Biochemist: How does a small, soluble protein cover a greasy helix face bordered by aromatic rings and charged loops? That is the problem posed by this site on an ArsR family transcriptional regulator.

The target sequence: MKQKENKSAFLKAFWDTPQLRVLDFLVHNYFFDYPLTEIARESNVGYSSLQKIFPQMIKIGILKKTRKVGKSDYYQADKDNSFFKRMIYLNLDLIGRTIENMDDEGNEEKEIVLRA

The starting minibinder, 65 residues long: DMRLPRLMNKTADYLFKMREKGNKGLTKEFKKLFRKLQKADKKGDYSVVDEAMKELNELIEEAAQ

Computed backbone of the complex, before any changes:
Amino acid sequence: MKQKENKSAFLKAFWDTPQLRVLDFLVHNYFFDYPLTEIARESNVGYSSLQKIFPQMIKIGILKKTRKVGKSDYYQADKDNSFFKRMIYLNLDLIGRTIENMDDEGNEEKEIVLRA
Amino acid sequence: DMRLPRLMNKTADYLFKMREKGNKGLTKEFKKLFRKLQKADKKGDYSVVDEAMKELNELIEEAAQ
């Protein structure tokens, strides 16, 4: 059914879609740039799906092109974009709710455990 | 300063790793640090970032033992 029973805060709170998988990767990995092939691999989305998604992410300012290395273009989440900042904090709020529901030893009620 | 959100994410990652391994002591310590960072973030108090990085690194080293 699933790779593990646990999904990220975003995917648990919303839907498991290619768009949200890419966004989930970006909110955890915004200090470095990556080629699209690595974003696709780490997000667990097909490269062709990412090619359909990434132009809109550039347009709204979530992603920016940073450099070219050989034939590969590199992209980075724009941590200074106000829309993307709100997504970072939404993710942290969802994580914080999971931690708030844990006791001091890490036990929680019957819910899907968040994974980084 | 986006270093505080980054520390919160990393702390949570280790919290869940220690929980998965059954290390209750370190789970408690990472949870305590996350709550401290969460409070600082709500206040907009970014002066804690350097101290928090040091505390996180010490806990990570302990987790590696």
């Amino acid at each position: 059914m699933k790779q593990k029973e646990n999904k990220s805060a975003f995917l648990k709170a919303f839907w498991d879609t290619p768009q949200l998988r890419v966004l989930d990767f970006l909110v955890h990995n915004y200090f470095f740039d990556y080629p699209l092939t690595e974003i696709a691999r780490e997000s667990n989305v097909g490269y062709s799906s990412l090619q359909k998604i990434f132009p809109q992410m550039i347009k709204i300012g979530i992603l920016k092109k940073t450099r070219k290395v050989g034939k590969s273009d590199y992209y980075q989440a724009d941590k200074d974009n106000s829309f993307f900042k709100r997504m970072i904090y939404l993710n942290l709020d969802l994580i914080g709710r999971t931690i708030e529901n844990m006791d001091d030893e890490g036990n929680e009620e019957k819910e899907i455990v968040l994974r980084a | 300063d986006m270093r505080l959100p980054r520390l919160m994410n990393k702390t949570a990652d280790y919290l869940f790793k220690m929980r998965e391994k059954g290390n209750k002591g370190l789970t408690k310590e990472f949870k305590k640090l996350f709550r401290k960072l969460q409070k600082a973030d709500k206040k907009g108090d970014y002066s804690v970032v350097d101290e928090a990085m040091k505390e996180l690194n010490e806990l990570i080293e302990e987790a590696a033992q």

Structural biologist: It lays its first two helices against that face. All the structures and outcomes we discuss are computed, not measured at the bench. Each step alters the binder's best version so far, the template.

Biochemist: What comes of Phe16His with Arg19Ala, in helix 1?

Structural biologist: Phe16 rests on target Ile95, Thr98, Ile99 and Met102. Arg19 touches target Met102, hydrogen-bonds to the Gly106 backbone and forms a salt bridge with Glu108. The variant underperforms in silico. His16 has no steady contact and Ala19 only grazes Gly106, so lost nonpolar and polar contacts may both contribute.

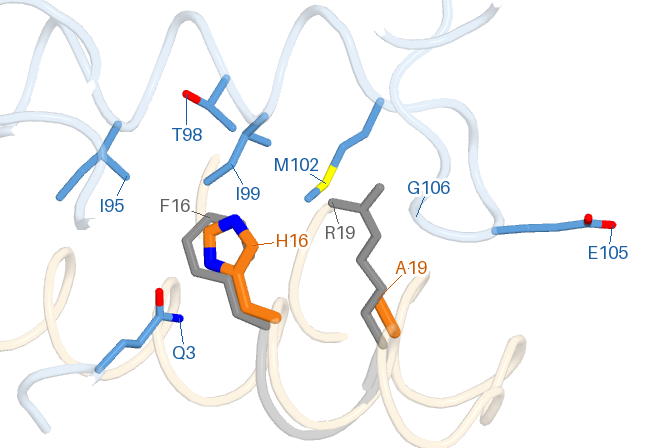
Phe16His and Arg19Ala, with old side chains gray, new ones orange, and target residues including Ile95, Ile99 and Met102 blue. In every panel, a dashed line is a polar contact in that particular model; the text goes by what most predictions agree on, which may be fewer bonds.

Biochemist: And Asp13Phe in helix 1 with Arg35Tyr in helix 2?

Structural biologist: Neither original residue steadily touches the target. In silico, the pair matches the template, which stays. Tyr35 reaches target Ile99, apparently to little effect, and Phe13 finds no partner.

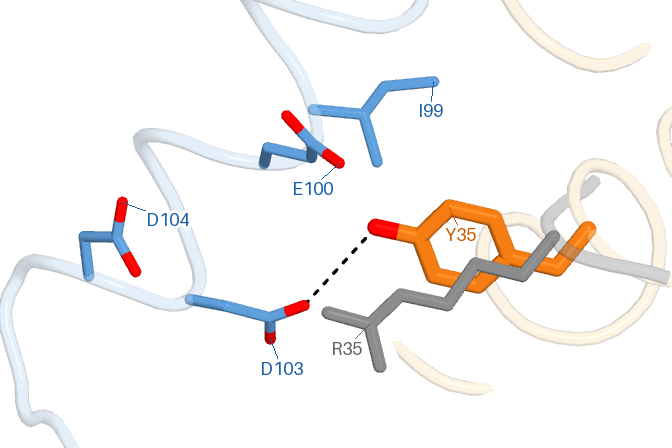
Arg35Tyr near target Ile99, Glu100 and Asp103.

Biochemist: What about Arg19Lys with Glu62Lys?

Structural biologist: Arg19 bonds to target Gly106 and Glu108, while Glu62, in helix 3, is off the interface. The computed result is about even. Lys19 still touches target Met102 and Gly106 without either polar bond. Those bonds may be dispensable, or offset by new ones to the backbone of target Val27 and Asp104.

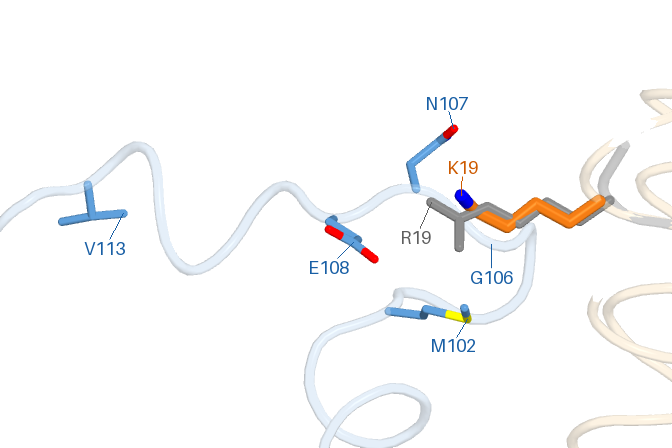
Arg19Lys beside target Met102, Gly106 and Glu108.

Biochemist: Suppose Met2Asp comes with Arg19Ile?

Structural biologist: Met2, in the opening loop, lies against target Lys79, Lys85 and Ile88, and Arg19 reaches target Met102, Gly106 and Glu108. This combination underperforms in silico. Asp2 pairs with Lys79 but leaves the other two, and Ile19 makes no polar bonds. The new salt bridge seems not to repay the losses.

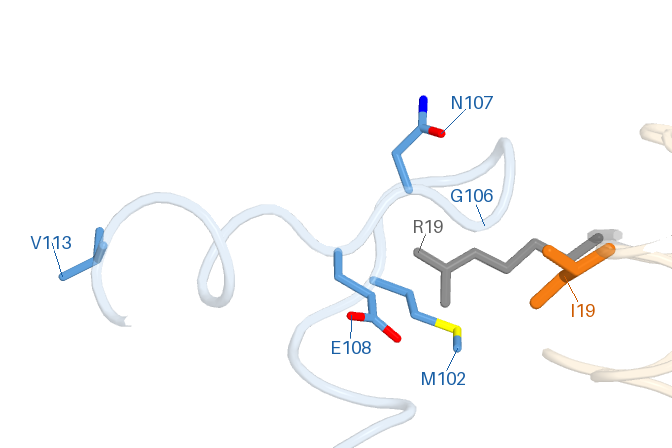
Arg19Ile beside target Met102, Gly106 and Glu108.

Biochemist: How do Phe16Ile and Arg19His fare?

Structural biologist: The original residues meet at target Met102, with Phe16 also covering Ile95, Thr98 and Ile99. In silico, their replacements underperform. His19 keeps Met102, but Ile16 merely brushes it and target Asn6. A branched aliphatic chain probably lacks the ring's reach.

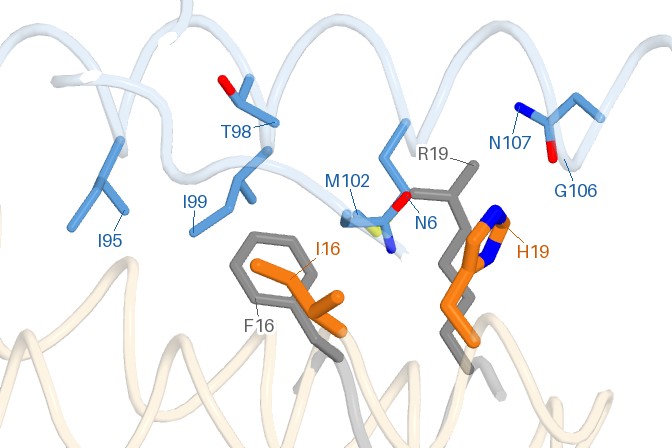
Phe16Ile and Arg19His near target Ile95, Ile99 and Met102.

Biochemist: What happens with Arg3Met and Phe34Trp?

Structural biologist: Arg3, in helix 1, skims target Phe31, and Phe34, in helix 2, covers target Ile95, Gly96 and Ile99. The variant outperforms in silico and becomes the template. Met3 settles against Phe31, and binder Met2 gains a backbone hydrogen bond to target Tyr30. Trp34 keeps the same partners, perhaps better filling the space over glycine, which has no side chain. Either change could be responsible.

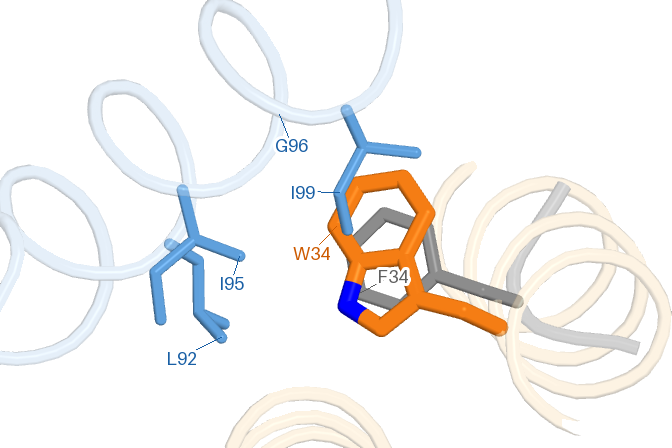
Phe34Trp against target Ile95, Gly96 and Ile99.

Biochemist: On that template, what do Arg6Lys and Asp41Ser do?

Structural biologist: Arg6, in helix 1, touches target Phe31 and bonds through its backbone to Tyr30. Asp41, in helix 2, hydrogen-bonds to target Tyr89. Performance hardly moves in silico. Lys6 preserves both contacts while Ser41 only grazes Tyr89, suggesting that the Asp41 bond is not essential.

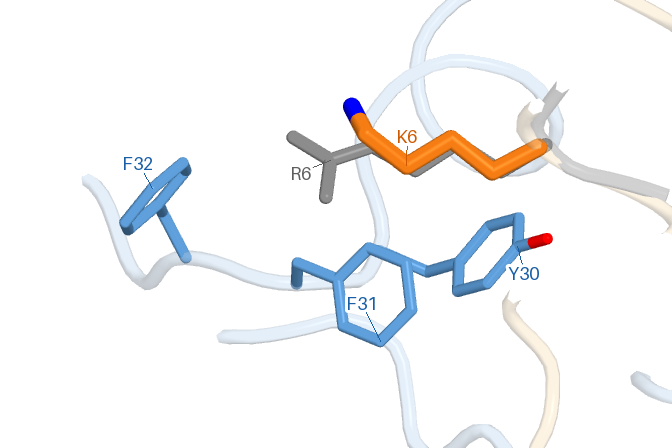
Arg6Lys beside target Tyr30, Phe31 and Phe32.

Biochemist: And Arg19Tyr with Glu20Asp?

Structural biologist: Arg19 now touches only target Met102, and its neighbor Glu20 brushes target Asn6. The variant is level with the template in silico. Tyr19 keeps Met102 and hydrogen-bonds to target Glu105, while Asp20 loses contact. This edge of the interface appears tolerant.

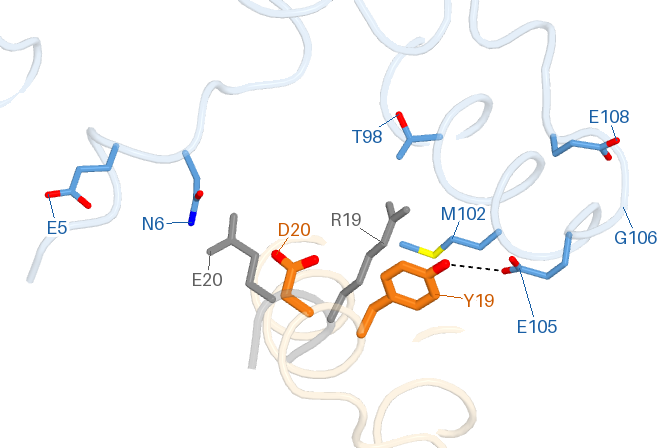
Arg19Tyr and Glu20Asp near target Asn6, Met102 and Glu105.

Biochemist: What if Glu20Asp accompanies Lys28Ser?

Structural biologist: Glu20 skims target Asn6, and Lys28, in helix 2, leans on target Asp104. The prediction is essentially unchanged. Asp20 still skims Asn6, and Ser28 hydrogen-bonds to the Asp104 backbone, plausibly trading one modest contact for another.

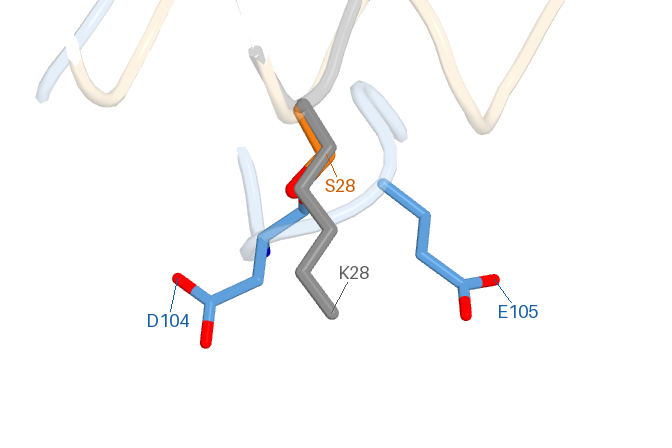
Lys28Ser beside target Asp104 and Glu105.

Biochemist: How about Trp34Phe with Ile60Met?

Structural biologist: Trp34 covers target Ile95, Gly96 and Ile99, whereas Ile60, in helix 3, has no target partner. This step underperforms in silico. Phe34 touches the same residues and Met60 none, so the contacts alone don't explain it. Together with the earlier gain, it suggests that the larger ring fits better, though Met60 could affect the binder's fold.

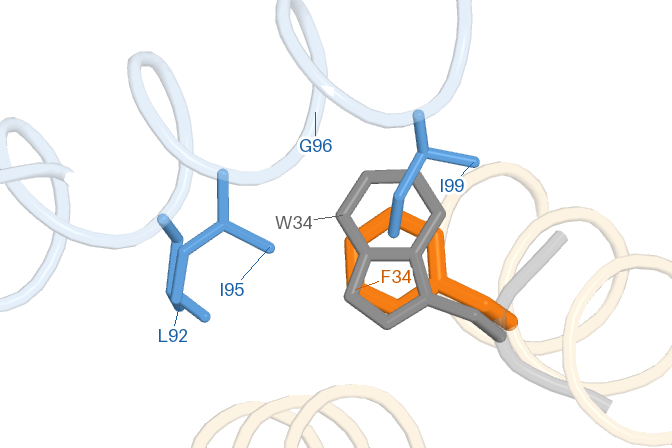
Trp34Phe against target Ile95, Gly96 and Ile99.

Biochemist: What follows from Arg6Ile and Trp34Ser?

Structural biologist: Arg6 sits at target Tyr30 and Phe31, and Trp34 over the patch around target Gly96. The pair underperforms by a wide margin in silico. Ile6 touches both aromatic residues but loses the backbone hydrogen bond, and Ser34 scarcely reaches target Ile99. A small polar group probably leaves that greasy patch uncovered, although both changes may cost something.

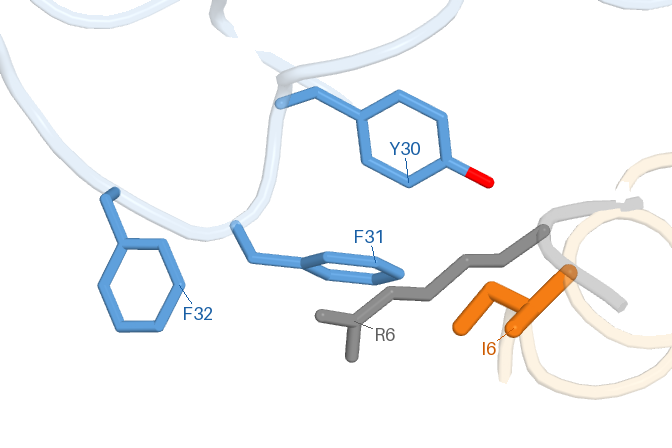
Arg6Ile beside target Tyr30, Phe31 and Phe32.

Biochemist: And Pro5Leu with Gln38His?

Structural biologist: Pro5, early in helix 1, nestles against target Tyr89 and Leu92, while Gln38, in helix 2, grazes target Glu100. In silico, the variant underperforms badly. Leu5 keeps both partners and His38 has none, but binder Met2 loses target Ile88 and its bond to Tyr30. Leucine's bulk or freer backbone may displace the opening loop.

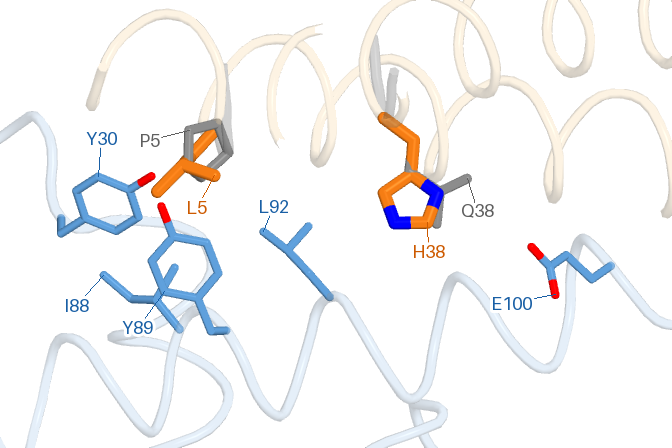
Pro5Leu and Gln38His near target Tyr89, Leu92 and Glu100.

Biochemist: Where does Phe16Ile with Asp41Met lead?

Structural biologist: Phe16 spans target Ile95, Thr98, Ile99 and Met102, and Asp41 bonds to target Tyr89. The result underperforms in silico. The binder sits differently, with Ile16 out of contact and Met41 against target Tyr89 and Leu92 without the hydrogen bond. Losing the ring is again a likely cause, though the shift complicates that reading.

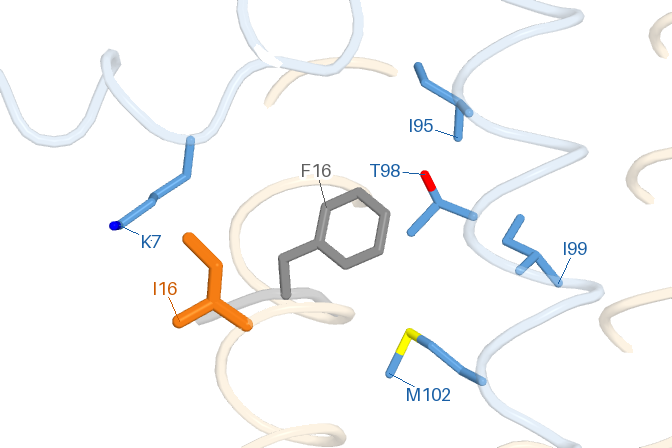
Phe16Ile near target Ile95, Thr98, Ile99 and Met102.

Biochemist: What about Arg6Tyr and Arg35Tyr?

Structural biologist: Arg6 touches target Phe31 and bonds to Tyr30, while Arg35 just reaches target Asp104. In silico this design outperforms the template, so both changes carry forward. Tyr6 retains the backbone bond and lies against both Tyr30 and Phe31, and Tyr35 meets target Ile99. Since Arg35Tyr brought no gain alongside Asp13Phe, aromatic packing by Tyr6 is the likelier cause, but no variant isolates it.

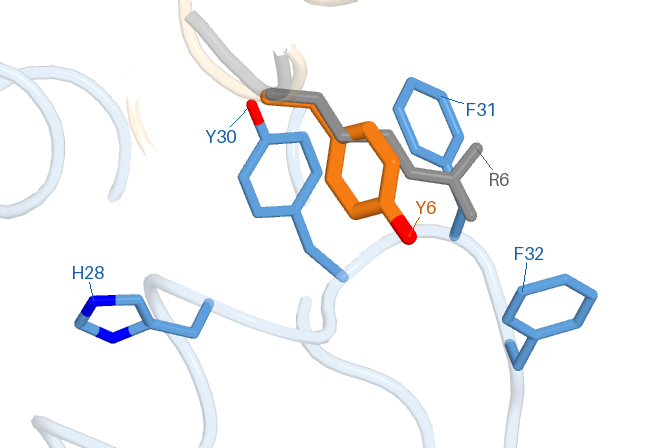
Arg6Tyr beside target His28, Tyr30 and Phe31.

Biochemist: How does that template respond to Ala12Ile and Lys31Leu?

Structural biologist: Ala12, in helix 1, touches target Ile95. Lys31, in helix 2, lies along target Ile99 and hydrogen-bonds to the Met102 backbone. The variant underperforms severely in silico. It cannot be placed reliably on the target, so its contacts are unknown. Isoleucine may crowd a tight spot, and leucine's side chain cannot donate lysine's hydrogen bond.

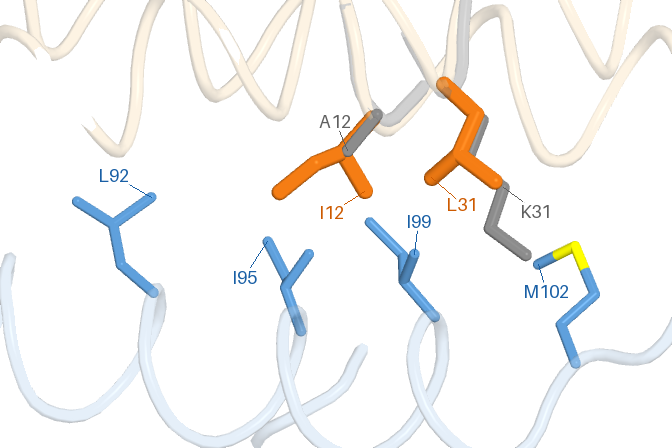
Ala12Ile and Lys31Leu laid onto the template's pose, near target Ile95, Ile99 and Met102.

Biochemist: And Glu20Arg with Glu58Ala?

Structural biologist: Neither glutamate has a steady target contact in this template. The two designs perform alike in silico. Arg20 reaches target Asn6, probably too peripheral to matter, and Ala58, in helix 3, stays clear.

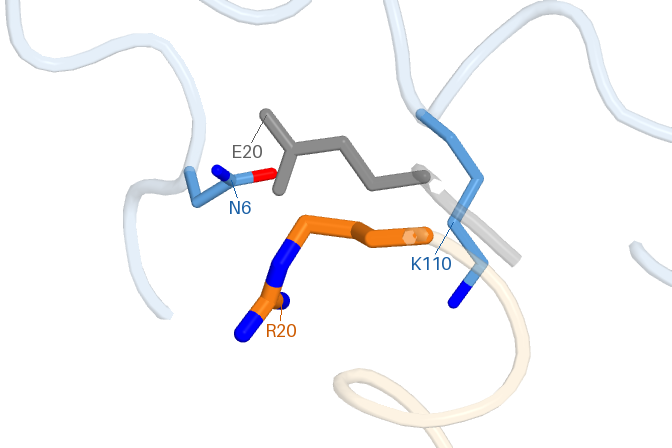
Glu20Arg near target Asn6 and Lys110.

Biochemist: What of Glu58Ala with Glu61Ala?

Structural biologist: Both lie in helix 3, off the interface. There is no appreciable change in silico. Neither alanine meets the target, which presumably explains the indifference.

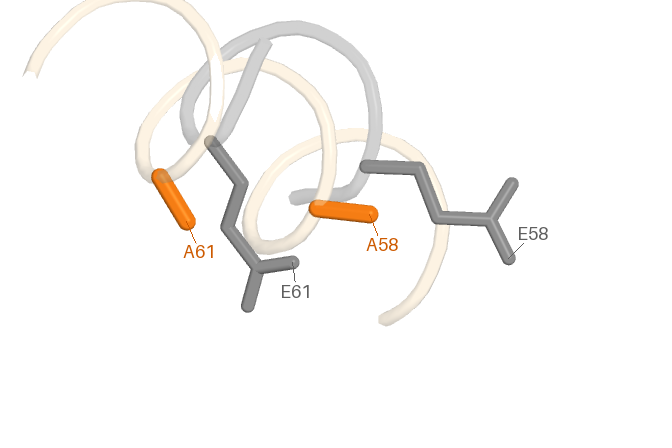
Glu58Ala and Glu61Ala, with no target residue close enough to draw.

Biochemist: What do Phe16Val and Arg19Lys give?

Structural biologist: Here Phe16 rests on target Ile95, Thr98 and Ile99, and Arg19 on target Met102. The pair underperforms in silico. Lys19 keeps Met102, which Val16 barely reaches. Lysine was tolerated earlier, so the missing ring is the stronger suspect.

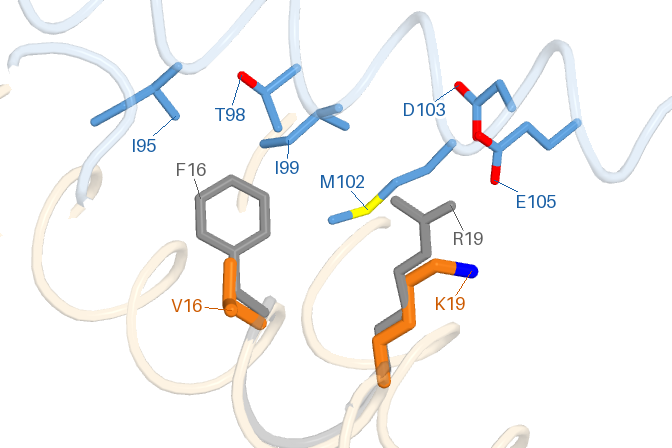
Phe16Val and Arg19Lys near target Ile95, Ile99 and Met102.

Biochemist: And Pro5Arg with Lys24His?

Structural biologist: Pro5 touches target Tyr89 and Leu92, while Lys24, in helix 2, now has no steady partner. In silico, this step underperforms heavily. His24 makes no contact. Arg5 adds target Ile88 and a hydrogen bond to Tyr89, but binder Asp41 loses Tyr89 and binder Met2 loses target Lys85. As with leucine, a larger residue seems to disturb the surrounding fit.

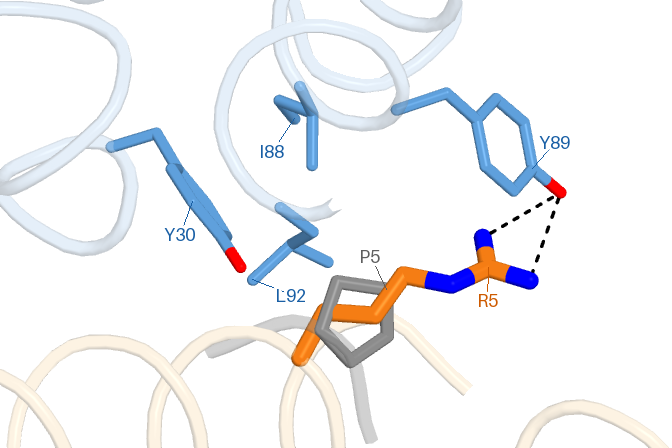
Pro5Arg beside target Ile88, Tyr89 and Leu92.

Biochemist: Which design comes out best overall?

Structural biologist: The template carrying Arg3Met, Arg6Tyr, Phe34Trp and Arg35Tyr. It far outperforms the starting design in silico, and its interface is predicted with confidence.

Its sequence: DMMLPYLMNKTADYLFKMREKGNKGLTKEFKKLWYKLQKADKKGDYSVVDEAMKELNELIEEAAQ

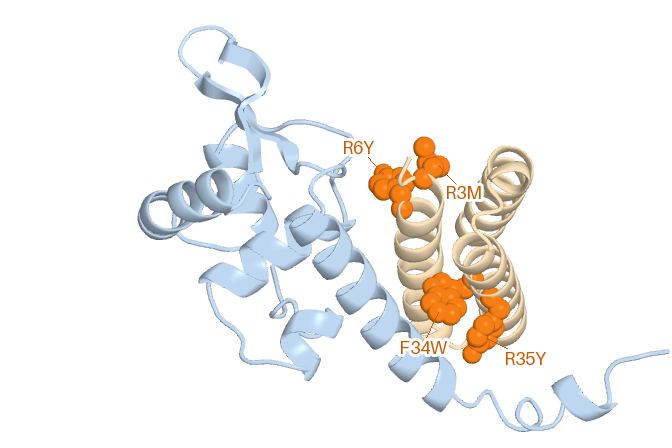
The whole final complex, with the target pale blue, the binder pale orange and the side chains that differ from the start as orange spheres.

Biochemist: So what does this target want from a binder?

Structural biologist: The predictions favor broad rings on its nonpolar helix face: binder Phe16 over target Ile95, Thr98 and Ile99, and binder Trp34 over target Gly96. They also favor binder Tyr6 against target Tyr30 and Phe31, with nonpolar Met2 and Met3 nearby on the binder. The best design keeps compact Pro5 against target Tyr89 and Leu92, small Ala12 against target Ile95, and Lys31 reaching the target Met102 backbone.

Because the changes come in pairs, these individual roles are inferences. Binder position 20 and the helix 3 glutamates look tolerant, and position 19 accepts lysine or tyrosine. The predictions argue against shrinking the rings at 16 and 34, putting a bulky residue at 5, enlarging Ala12 while removing the Lys31 amine, or giving up nonpolar packing for a salt bridge at the rim.